A binding site lined with aromatic and aliphatic side chains, and edged by charged ones, poses a problem of fit: a binder must cover the oily surface without crowding it or stranding polar groups against it. The target here, a MerR family transcriptional regulator from Actinomycetes, presented such a site, built mostly from helices. All structures and effects on binding described below were estimates from a structure prediction model, and none was measured.

Target sequence: MTTLTPAAAAGRTGVSIDTLRYYEREGLIGPIRRTTGGRRAYTDEDVFWIGLVTCFREAGLGIADVRGFVAILRAEHSAQDRVAFLRDRRAALEQRVAALSRAIGVLDEKIAYYGSAPEPEPEPESEPEAEPVPVPVPQPGAVRLDDTA

Starting binder sequence: SNIQILLIFFLLRFLDFKSDDDLSKEEKEQMVKEFEETVEELKKDDGPDSKKLLRAYELVLDFMKKELEKSQ

Modelled complex:
């Protein structure tokens, strides 16, 4: 098996040597082999895991989540370990659903408020800049405002 | 974005490849083809999340192909 120096592994994976040491310290890769001189020697498999860990982090996963993914993908695991992994992923998705539901609730409140208000001030929108004069004084149900998202 | 959700589906499929002893060589080859098709779709999408997901798929696709070449 060929091995790489820390500089070569960092170059291959696009991360710094400090990042490689951080990944090892946090249990995301390794354990890393040492040469007879005590220097780190990275295998092709190490390079694969460094790359995949980096992808997880760039996707915005926290370190604990990355550690969990690597653990289940790398190690032999029981059916209970797979169930625990799936339950954790389900809980994370449930949190996102709850956040979206809260956001929808806020939008509903705003729609109700502005839909009953006599003259709301127009707000700058990031959509078409051709927005004309300030919003006229509409009667309820008489004028469609551009109030879609 | 939905990148973390898409990454989860990717990981579940990769986990099947690594851990399901009941998968035949033909089924694993079909999974490789599935990943190849997904890579081509991701290349057509210029979004930043698609680019991040593309890199993960390419790494794993290369790993999967090498593993199939080793096993008989």
């Amino acid at each position: 098996m060929t091995t790489l120096t820390p500089a070569a592994a960092a170059g291959r994976t696009g991360v710094s040597i400090d990042t490689l040491r951080y990944y090892e310290r946090e249990g995301l890769i390794g354990p890393i082999r040492r040469t007879t001189g005590g220097r780190r020697a990275y295998t092709d498999e190490d390079v694969f895991w460094i790359g995949l860990v980096t992808c997880f982090r760039e996707a915005g996963l926290g370190i604990a989540d990355v550690r969990g993914f690597v653990a289940i993908l790398r190690a032999e695991h029981s059916a209970q370990d797979r169930v625990a992994f799936l339950r954790d992923r389900r809980a994370a998705l449930e949190q996102r659903v709850a956040a979206l539901s809260r956001a929808i609730g806020v939008l509903d409140e705003k729609i109700a408020y502005y839909g009953s208000a006599p003259e709301p001030e127009p707000e700058p929108e990031s959509e078409p800049e051709a927005e004309p004069v300030p919003v006229p004084v509409p009667q309820p149900g008489a004028v469609r405002l551009d109030d879609t998202a | 974005s939905n990148i973390q959700i898409l990454l989860i589906f990717f990981l579940l499929r990769f986990l099947d490849f690594k851990s399901d002893d009941d998968l035949s060589k033909e089924e694993k080859e079909q999974m490789v083809k599935e990943f190849e098709e997904t890579v081509e779709e991701l290349k057509k999408d210029d979004g930043p999340d698609s680019k991040k997901l593309l890199r993960a798929y390419e790494l794993v696709l290369d790993f999967m192909k090498k593993e199939l070449e080793k096993s008989q």

The 72-residue minibinder engaged the target mainly through its first and third helices. Helix 1 ran from target Arg96, Leu93 and Ala59, past Phe56 and Phe69, to Leu73, while helix 3 covered target Phe48, Gly51 and Cys55. Substitutions were always made in the binder, and each design was compared with its parent, the best design up to that point.

With Asp20→Lys swapped in, the binder was predicted to bind much like the parent. This loop position had no steady contact with the target as either residue, which probably explained why reversing its charge mattered so little. The substitution was not kept.

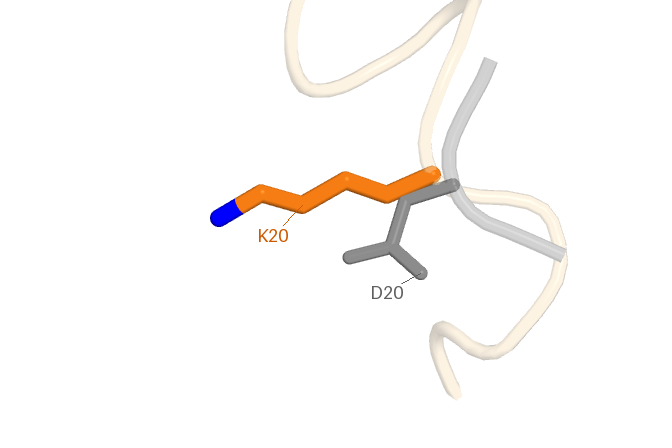
Asp20→Lys, with no target residue near enough to draw; in the close-ups the old side chain is gray, the new one orange and target residues blue. In every panel, a dashed line is a polar contact in that particular model; the text goes by what most predictions agree on, which may be fewer bonds.

In this binder, Phe14→His sharply reduced predicted binding. Phe14, in helix 1, had rested against both Phe48 and Leu73 of the target, whereas histidine kept only Leu73. Binder Leu12 picked up target Leu86, but the backbone hydrogen bond from binder Ser1 to target Arg96 disappeared. A smaller, more polar ring was evidently a poor partner for this hydrophobic patch, and the parent was retained.

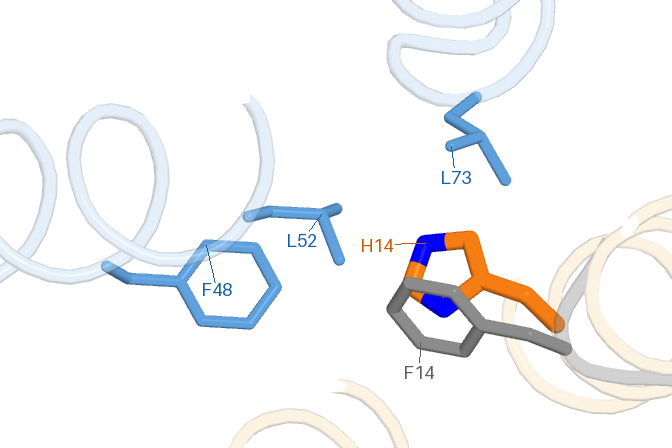
Phe14→His beside target Phe48, Leu52 and Leu73.

Per the model, Ile5→Ser/Leu59→Gln probably lowered affinity by a wide margin. Ile5 had lain against target Leu93 and Arg96, which the short serine only grazed. In helix 3, Gln59 preserved the leucine's contacts with target Phe48 and Gly51 and added a hydrogen bond to the Phe48 backbone. The binder nevertheless shifted, and its Ser1 lost the bond to target Arg96. Both substitutions replaced hydrocarbon with polar groups, so either could have been responsible, and neither was kept.

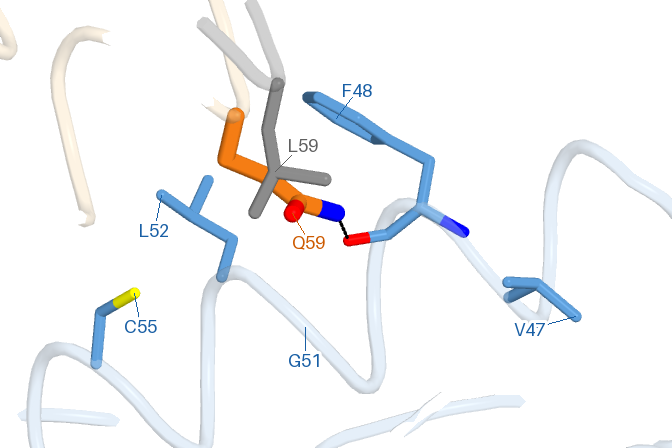
Leu59→Gln among target Phe48, Gly51, Leu52 and Cys55.

According to the prediction, Phe14→Ile/Lys52→Arg made the binder far worse at holding the target. Like histidine, Ile14 reached target Leu73 but not Phe48, suggesting that hydrophobicity alone was not enough there. Lys52, in helix 3, had hydrogen bonded to the backbone of target Glu58, while arginine merely brushed Glu58 and Cys55. Binder Ser1 again lost its hydrogen bond, although binder Leu15 gained target Phe85. The pair was discarded.

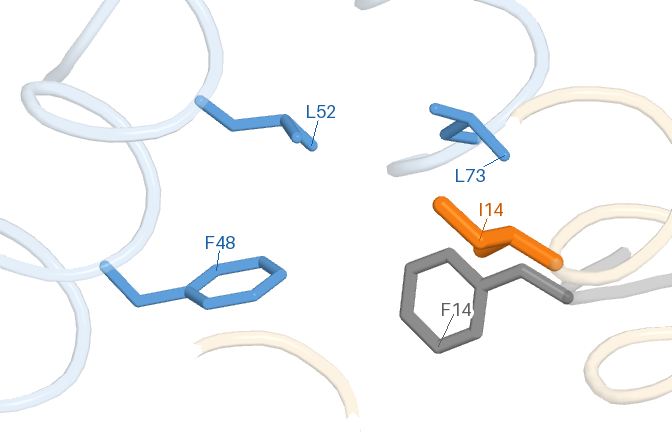
Phe14→Ile beside target Phe48, Leu52 and Leu73.

Lys18→Gly/Arg55→Tyr was evaluated next, and the prediction was strongly unfavorable. In the parent, Lys18 had leaned on target Leu73 and Arg55 on target Cys55. The new design could not be placed reliably on the target, so its contacts could not be read. Glycine removes a side chain and tends to destabilize helices, and tyrosine adds rigid bulk, but the cause remained unresolved and the parent stood.

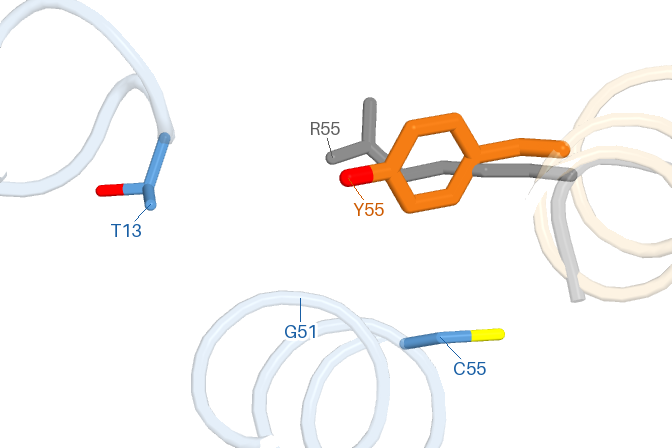
Arg55→Tyr near target Thr13, Gly51 and Cys55.

For Ile5→Gln/Phe63→Ile, predicted binding was steeply down. Gln5 lost target Leu93 and kept only a glancing contact with Arg96. Ile63, in helix 3, touched target Trp49 and Leu73 in addition to Phe48, but the binder as a whole had moved. Despite new contacts along helix 1, binder Phe14 left target Phe48, and the hydrogen bonds from binder Ser1 and Gln4 to target Arg96 and Ala59, respectively, were lost. The new contacts apparently did not make up for the old, and the design was dropped.

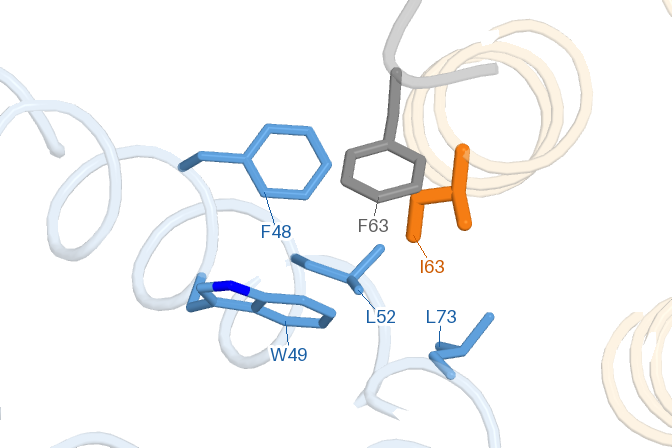
Phe63→Ile with target Phe48, Trp49, Leu52 and Leu73.

Swapping in Leu15→Phe/Leu59→Phe gave a much weaker predicted binder. Leu15 had fitted against target Ile72 and Leu73, yet the larger ring only skimmed these and Ala75. Phe59 extended its contacts from target Phe48 and Gly51 to Leu52 and Cys55, and binder Phe10 gained target Phe56. However, binder Ser1 and Gln4 lost the same hydrogen bonds as before. One or both rings may have been too bulky for the helices to seat properly, and both leucines were retained.

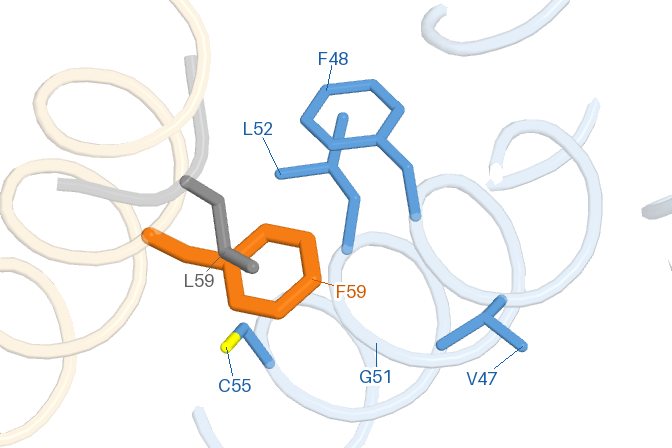
Leu59→Phe among target Phe48, Gly51, Leu52 and Cys55.

Ser19→Ala did not appreciably alter predicted binding. Ser19, at the end of helix 1, had been only loosely associated with target His77 and Arg82. Alanine settled against Arg82, while binder Leu7 lost contact with target Phe56. Either small residue seemed acceptable at this edge of the site, and serine stayed.

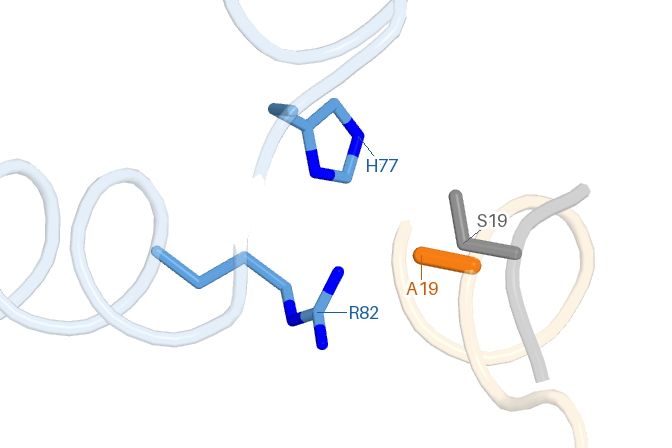
Ser19→Ala near target His77 and Arg82.

In the model, Asn2→Thr/Phe14→Tyr greatly lowered affinity for the target. Asn2 had scarcely reached target Arg96, and threonine made no steady contact. Tyr14 kept target Leu73 but lost Phe48, perhaps because its hydroxyl was hard to accommodate in the position that phenylalanine had occupied. Some hydrophobic contacts formed elsewhere, but binder Leu15 left target Leu73, and binder Ser1 and Lys52 lost their hydrogen bonds. Position 14 was the likelier cause, given its earlier behavior, and the pair was not kept.

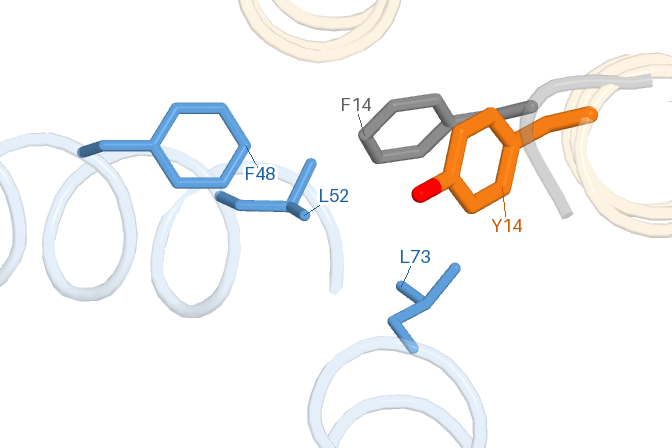
Phe14→Tyr beside target Phe48, Leu52 and Leu73.

Leu11→Val/Phe63→Tyr was predicted to make the binder better at holding the target. Leu11, in the middle of helix 1, had contacted target Phe56 and Phe69. Valine, although smaller, kept both and added Leu73 and Phe85, while Tyr63 maintained the aromatic contact with target Phe48. Binder Leu7, Phe10 and Leu12 also gained target Ala59, Phe56 and Leu86, respectively. A shorter side chain may have let the helix sit closer, though its effect could not be separated from that of the tyrosine. This design became the parent.

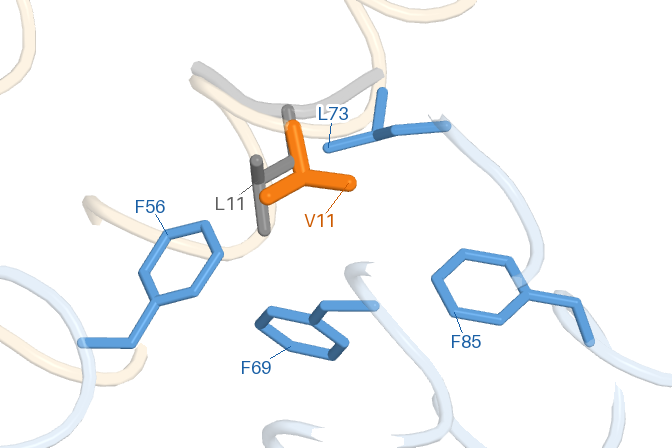
Leu11→Val among target Phe56, Phe69, Leu73 and Phe85.

When Phe10→Met was evaluated, the computed effect on binding was favorable. The phenylalanine, in helix 1, had lain against target Leu52 and Phe56, which methionine touched only lightly. Binder Leu7 also lost target Phe56 and Ala59, and binder Val11 lost target Phe85. The contacts therefore did not explain the gain, although a flexible side chain might have relieved crowding. Met10 was carried forward.

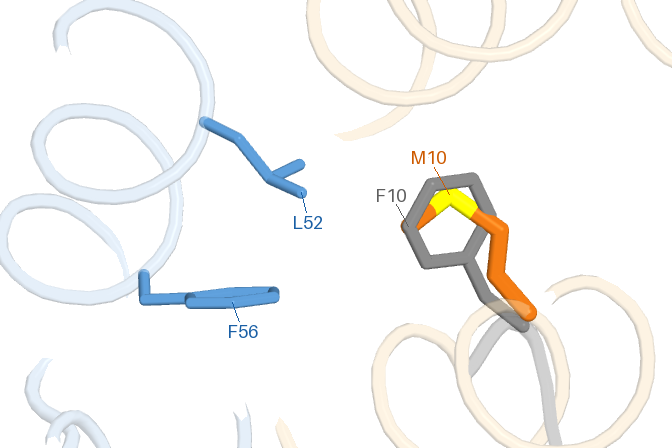
Phe10→Met beside target Leu52 and Phe56.

The call for Ser19→Ala/Ala56→Val was that predicted binding was down. In this parent, Ser19 hydrogen bonded to target His77 and rested against Arg82, whereas alanine only grazed them. Val56, in helix 3, kept the alanine's contact with target Cys55, and binder Leu7 and Met10 gained target Phe56. The lost hydrogen bond was one possible cause; another was the β-branched valine, which is bulkier than alanine and less suited to a helix. The parent was retained.

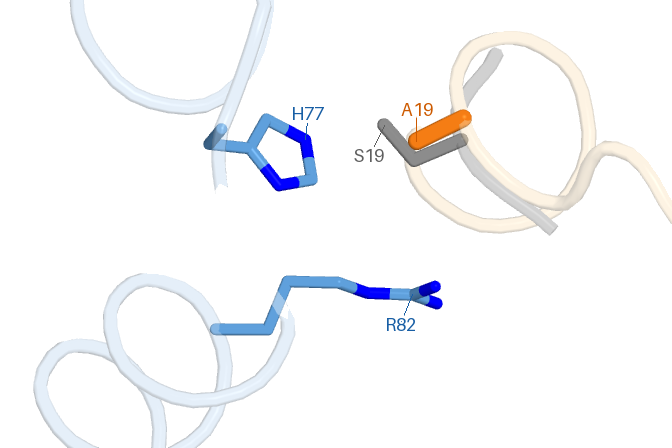
Ser19→Ala with target His77 and Arg82.

With Ile8→Leu/Lys52→Ile swapped in, the binder was expected to end up stronger. Leu8, in helix 1, preserved the isoleucine's contact with target Phe69 and also reached Arg89. Ile52 gave up the lysine's hydrogen bond to the backbone of target Glu58 and lay against Cys55 and Glu58 instead, and binder Leu7 regained target Phe56. Charged residues such as arginine and glutamate have hydrocarbon stems, which may have offered useful surface to these nonpolar side chains. Both substitutions passed into the new parent.

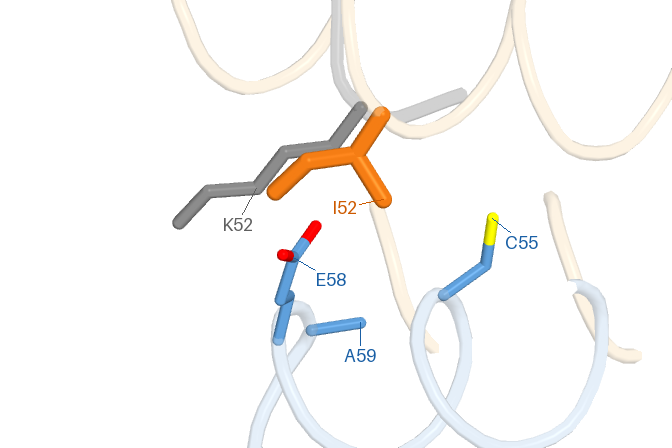
Lys52→Ile near target Cys55, Glu58 and Ala59.

In this background, Ser19→Ala left predicted binding essentially unchanged. Alanine kept the contact with target Arg82 but could not hydrogen bond to His77, and binder Ile52 gained target Ala59. The hydrogen bond thus appeared dispensable, which pointed to Ala56→Val as the likelier cause of the earlier decline. Serine was again retained.

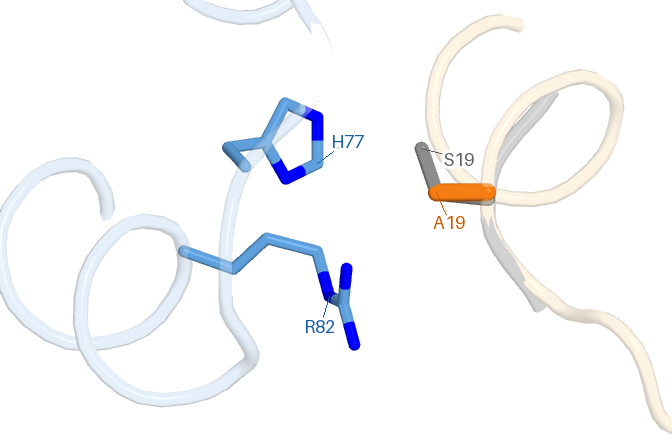
Ser19→Ala beside target His77 and Arg82.

Per the model, Leu7→Phe/Phe14→Tyr probably lowered affinity. Phe7, in helix 1, broadened the leucine's contact with target Phe56 to include Cys55 and Ala59. Tyr14 once more held target Leu73 without Phe48, and binder Leu15 lost target Phe85. Every replacement of Phe14 had given up that same aromatic partner, making it the more plausible culprit, although Phe7 was not tested alone. Neither substitution was kept.

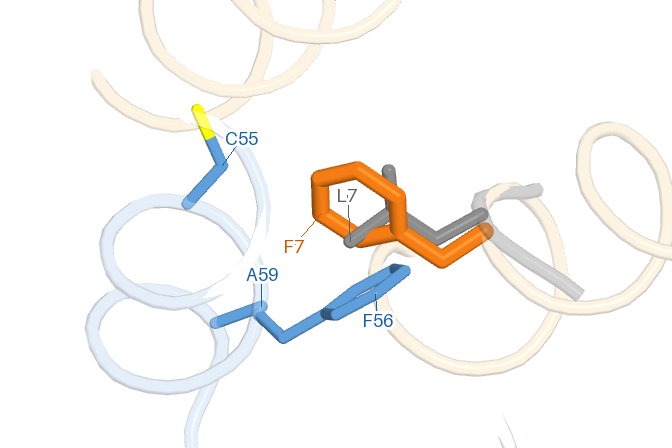
Leu7→Phe near target Cys55, Phe56 and Ala59.

According to the prediction, Leu7→Met/Ile52→Lys made the binder no better or worse at holding the target. Methionine contacted target Phe56 as leucine had. Lys52 lost target Cys55 but stayed against Glu58 and restored the hydrogen bond to its backbone. Unless the two effects cancelled, either kind of contact served at position 52, hinting that Leu8 had mattered more in the earlier gain. The parent stood.

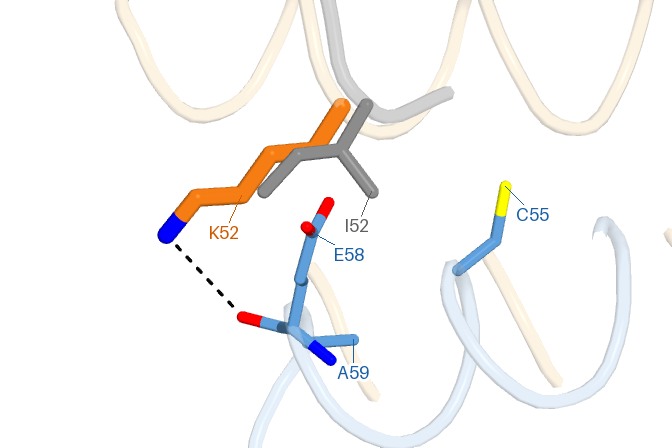
Ile52→Lys near target Cys55, Glu58 and Ala59.

Ile3→Leu/Leu7→Val was evaluated, and the computed effect was neutral. Near the start of helix 1, Leu3 took over the isoleucine's contact with target Ala59, and Val7 still reached target Phe56. These positions seemed to tolerate modest changes in aliphatic shape, but the substitutions offered no advantage and were not adopted.

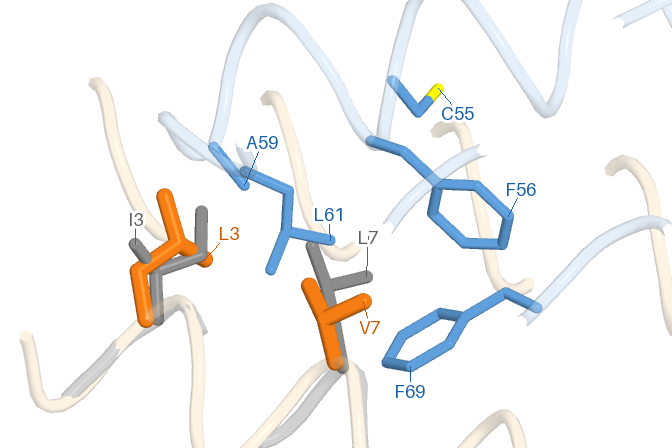
Ile3→Leu/Leu7→Val with target Cys55, Phe56, Ala59, Leu61 and Phe69.

For Leu8→Ile/Val60→Glu, predicted binding was down. Ile8 still touched target Phe69 and Arg89, and Glu60, in helix 3, touched target Phe48 as valine had, so the contacts alone did not account for the loss. Holding a carboxylate against a nonpolar ring could have cost it favorable hydration, but the return to isoleucine at position 8 might also have contributed. The pair was discarded.

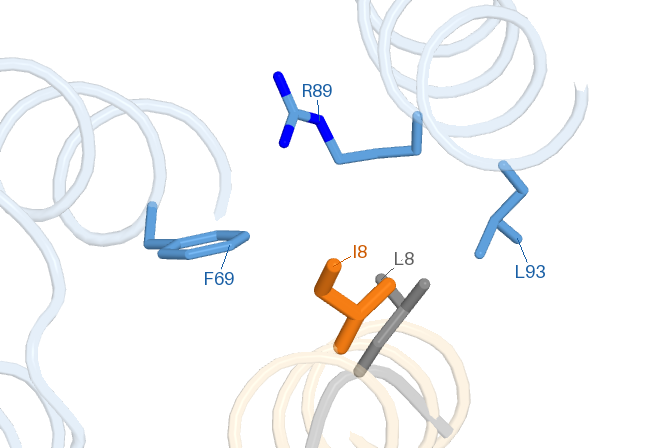
Leu8→Ile among target Phe69, Arg89 and Leu93.

Swapping in Arg55→Ser gave a design predicted to bind like the parent. Arginine was by now only brushing target Cys55, serine did the same, and binder Ile52 gained target Ala59. Neither length nor positive charge appeared necessary at this helix 3 position, and the parent was retained.

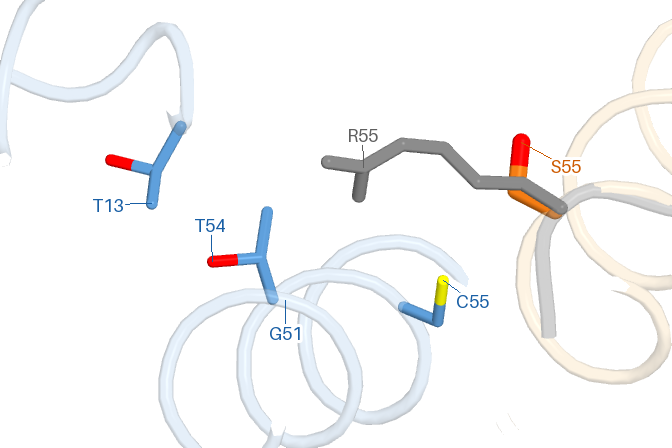
Arg55→Ser near target Thr13, Gly51, Thr54 and Cys55.

The best design overall was therefore the one carrying Ile8→Leu/Phe10→Met/Leu11→Val/Lys52→Ile/Phe63→Tyr. It was predicted to bind far better than the starting design, and its interface was modelled with confidence.

Final binder sequence: SNIQILLLFMVLRFLDFKSDDDLSKEEKEQMVKEFEETVEELKKDDGPDSKILLRAYELVLDYMKKELEKSQ

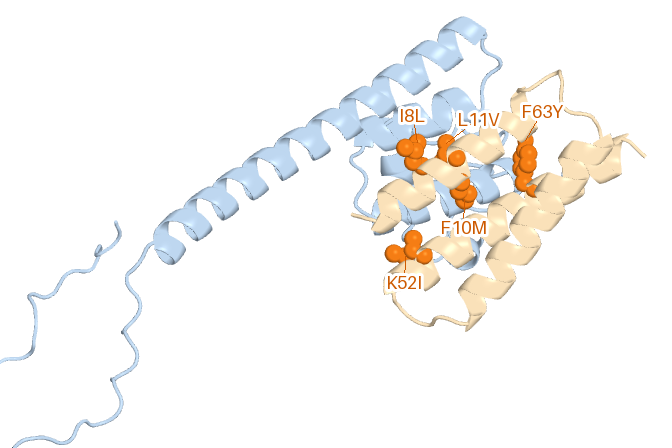
The final complex, with the target in pale blue, the binder in pale orange and the side chains that differ from the starting design as orange spheres.

Taken together, the predictions favored a closely fitted hydrophobic face on the binder, with Phe14 bridging target Phe48 and Leu73 as its clearest requirement. Along helix 1, they favored compact Val11 against target Phe56, Phe69 and Leu73, flexible Met10 in place of a ring, and Leu8 against target Phe69 and Arg89. The best design also kept Ile5 against target Leu93 and Arg96, and Leu15 against target Ile72, Leu73, Arg82 and Phe85. On helix 3, it placed small Ala56 against target Cys55 and gathered Leu59, Val60 and aromatic Tyr63 around target Phe48. Of these preferences, only Phe14 and Met10 were supported by single substitutions. The hydrogen bonds from binder Ser1 to target Arg96 and from binder Gln4 to the backbone of target Ala59 and Gly60 persisted in the best design, and loss of the former accompanied most of the steepest predicted declines.

The predictions allowed more freedom elsewhere on the binder: aliphatic alternatives at positions 3 and 7, serine or alanine at 19, either charge at 20, lysine or isoleucine at 52, and arginine or serine at 55. They disfavored histidine, isoleucine and tyrosine at position 14 and, with the uncertainty of paired substitutions, polar residues at 5, 59 and 60, added bulk at 15, 56 and 59, and glycine at 18 combined with tyrosine at 55. Throughout, side chains that preserved the seating of both helices were a better guide to predicted binding than side chains that simply touched more of the target.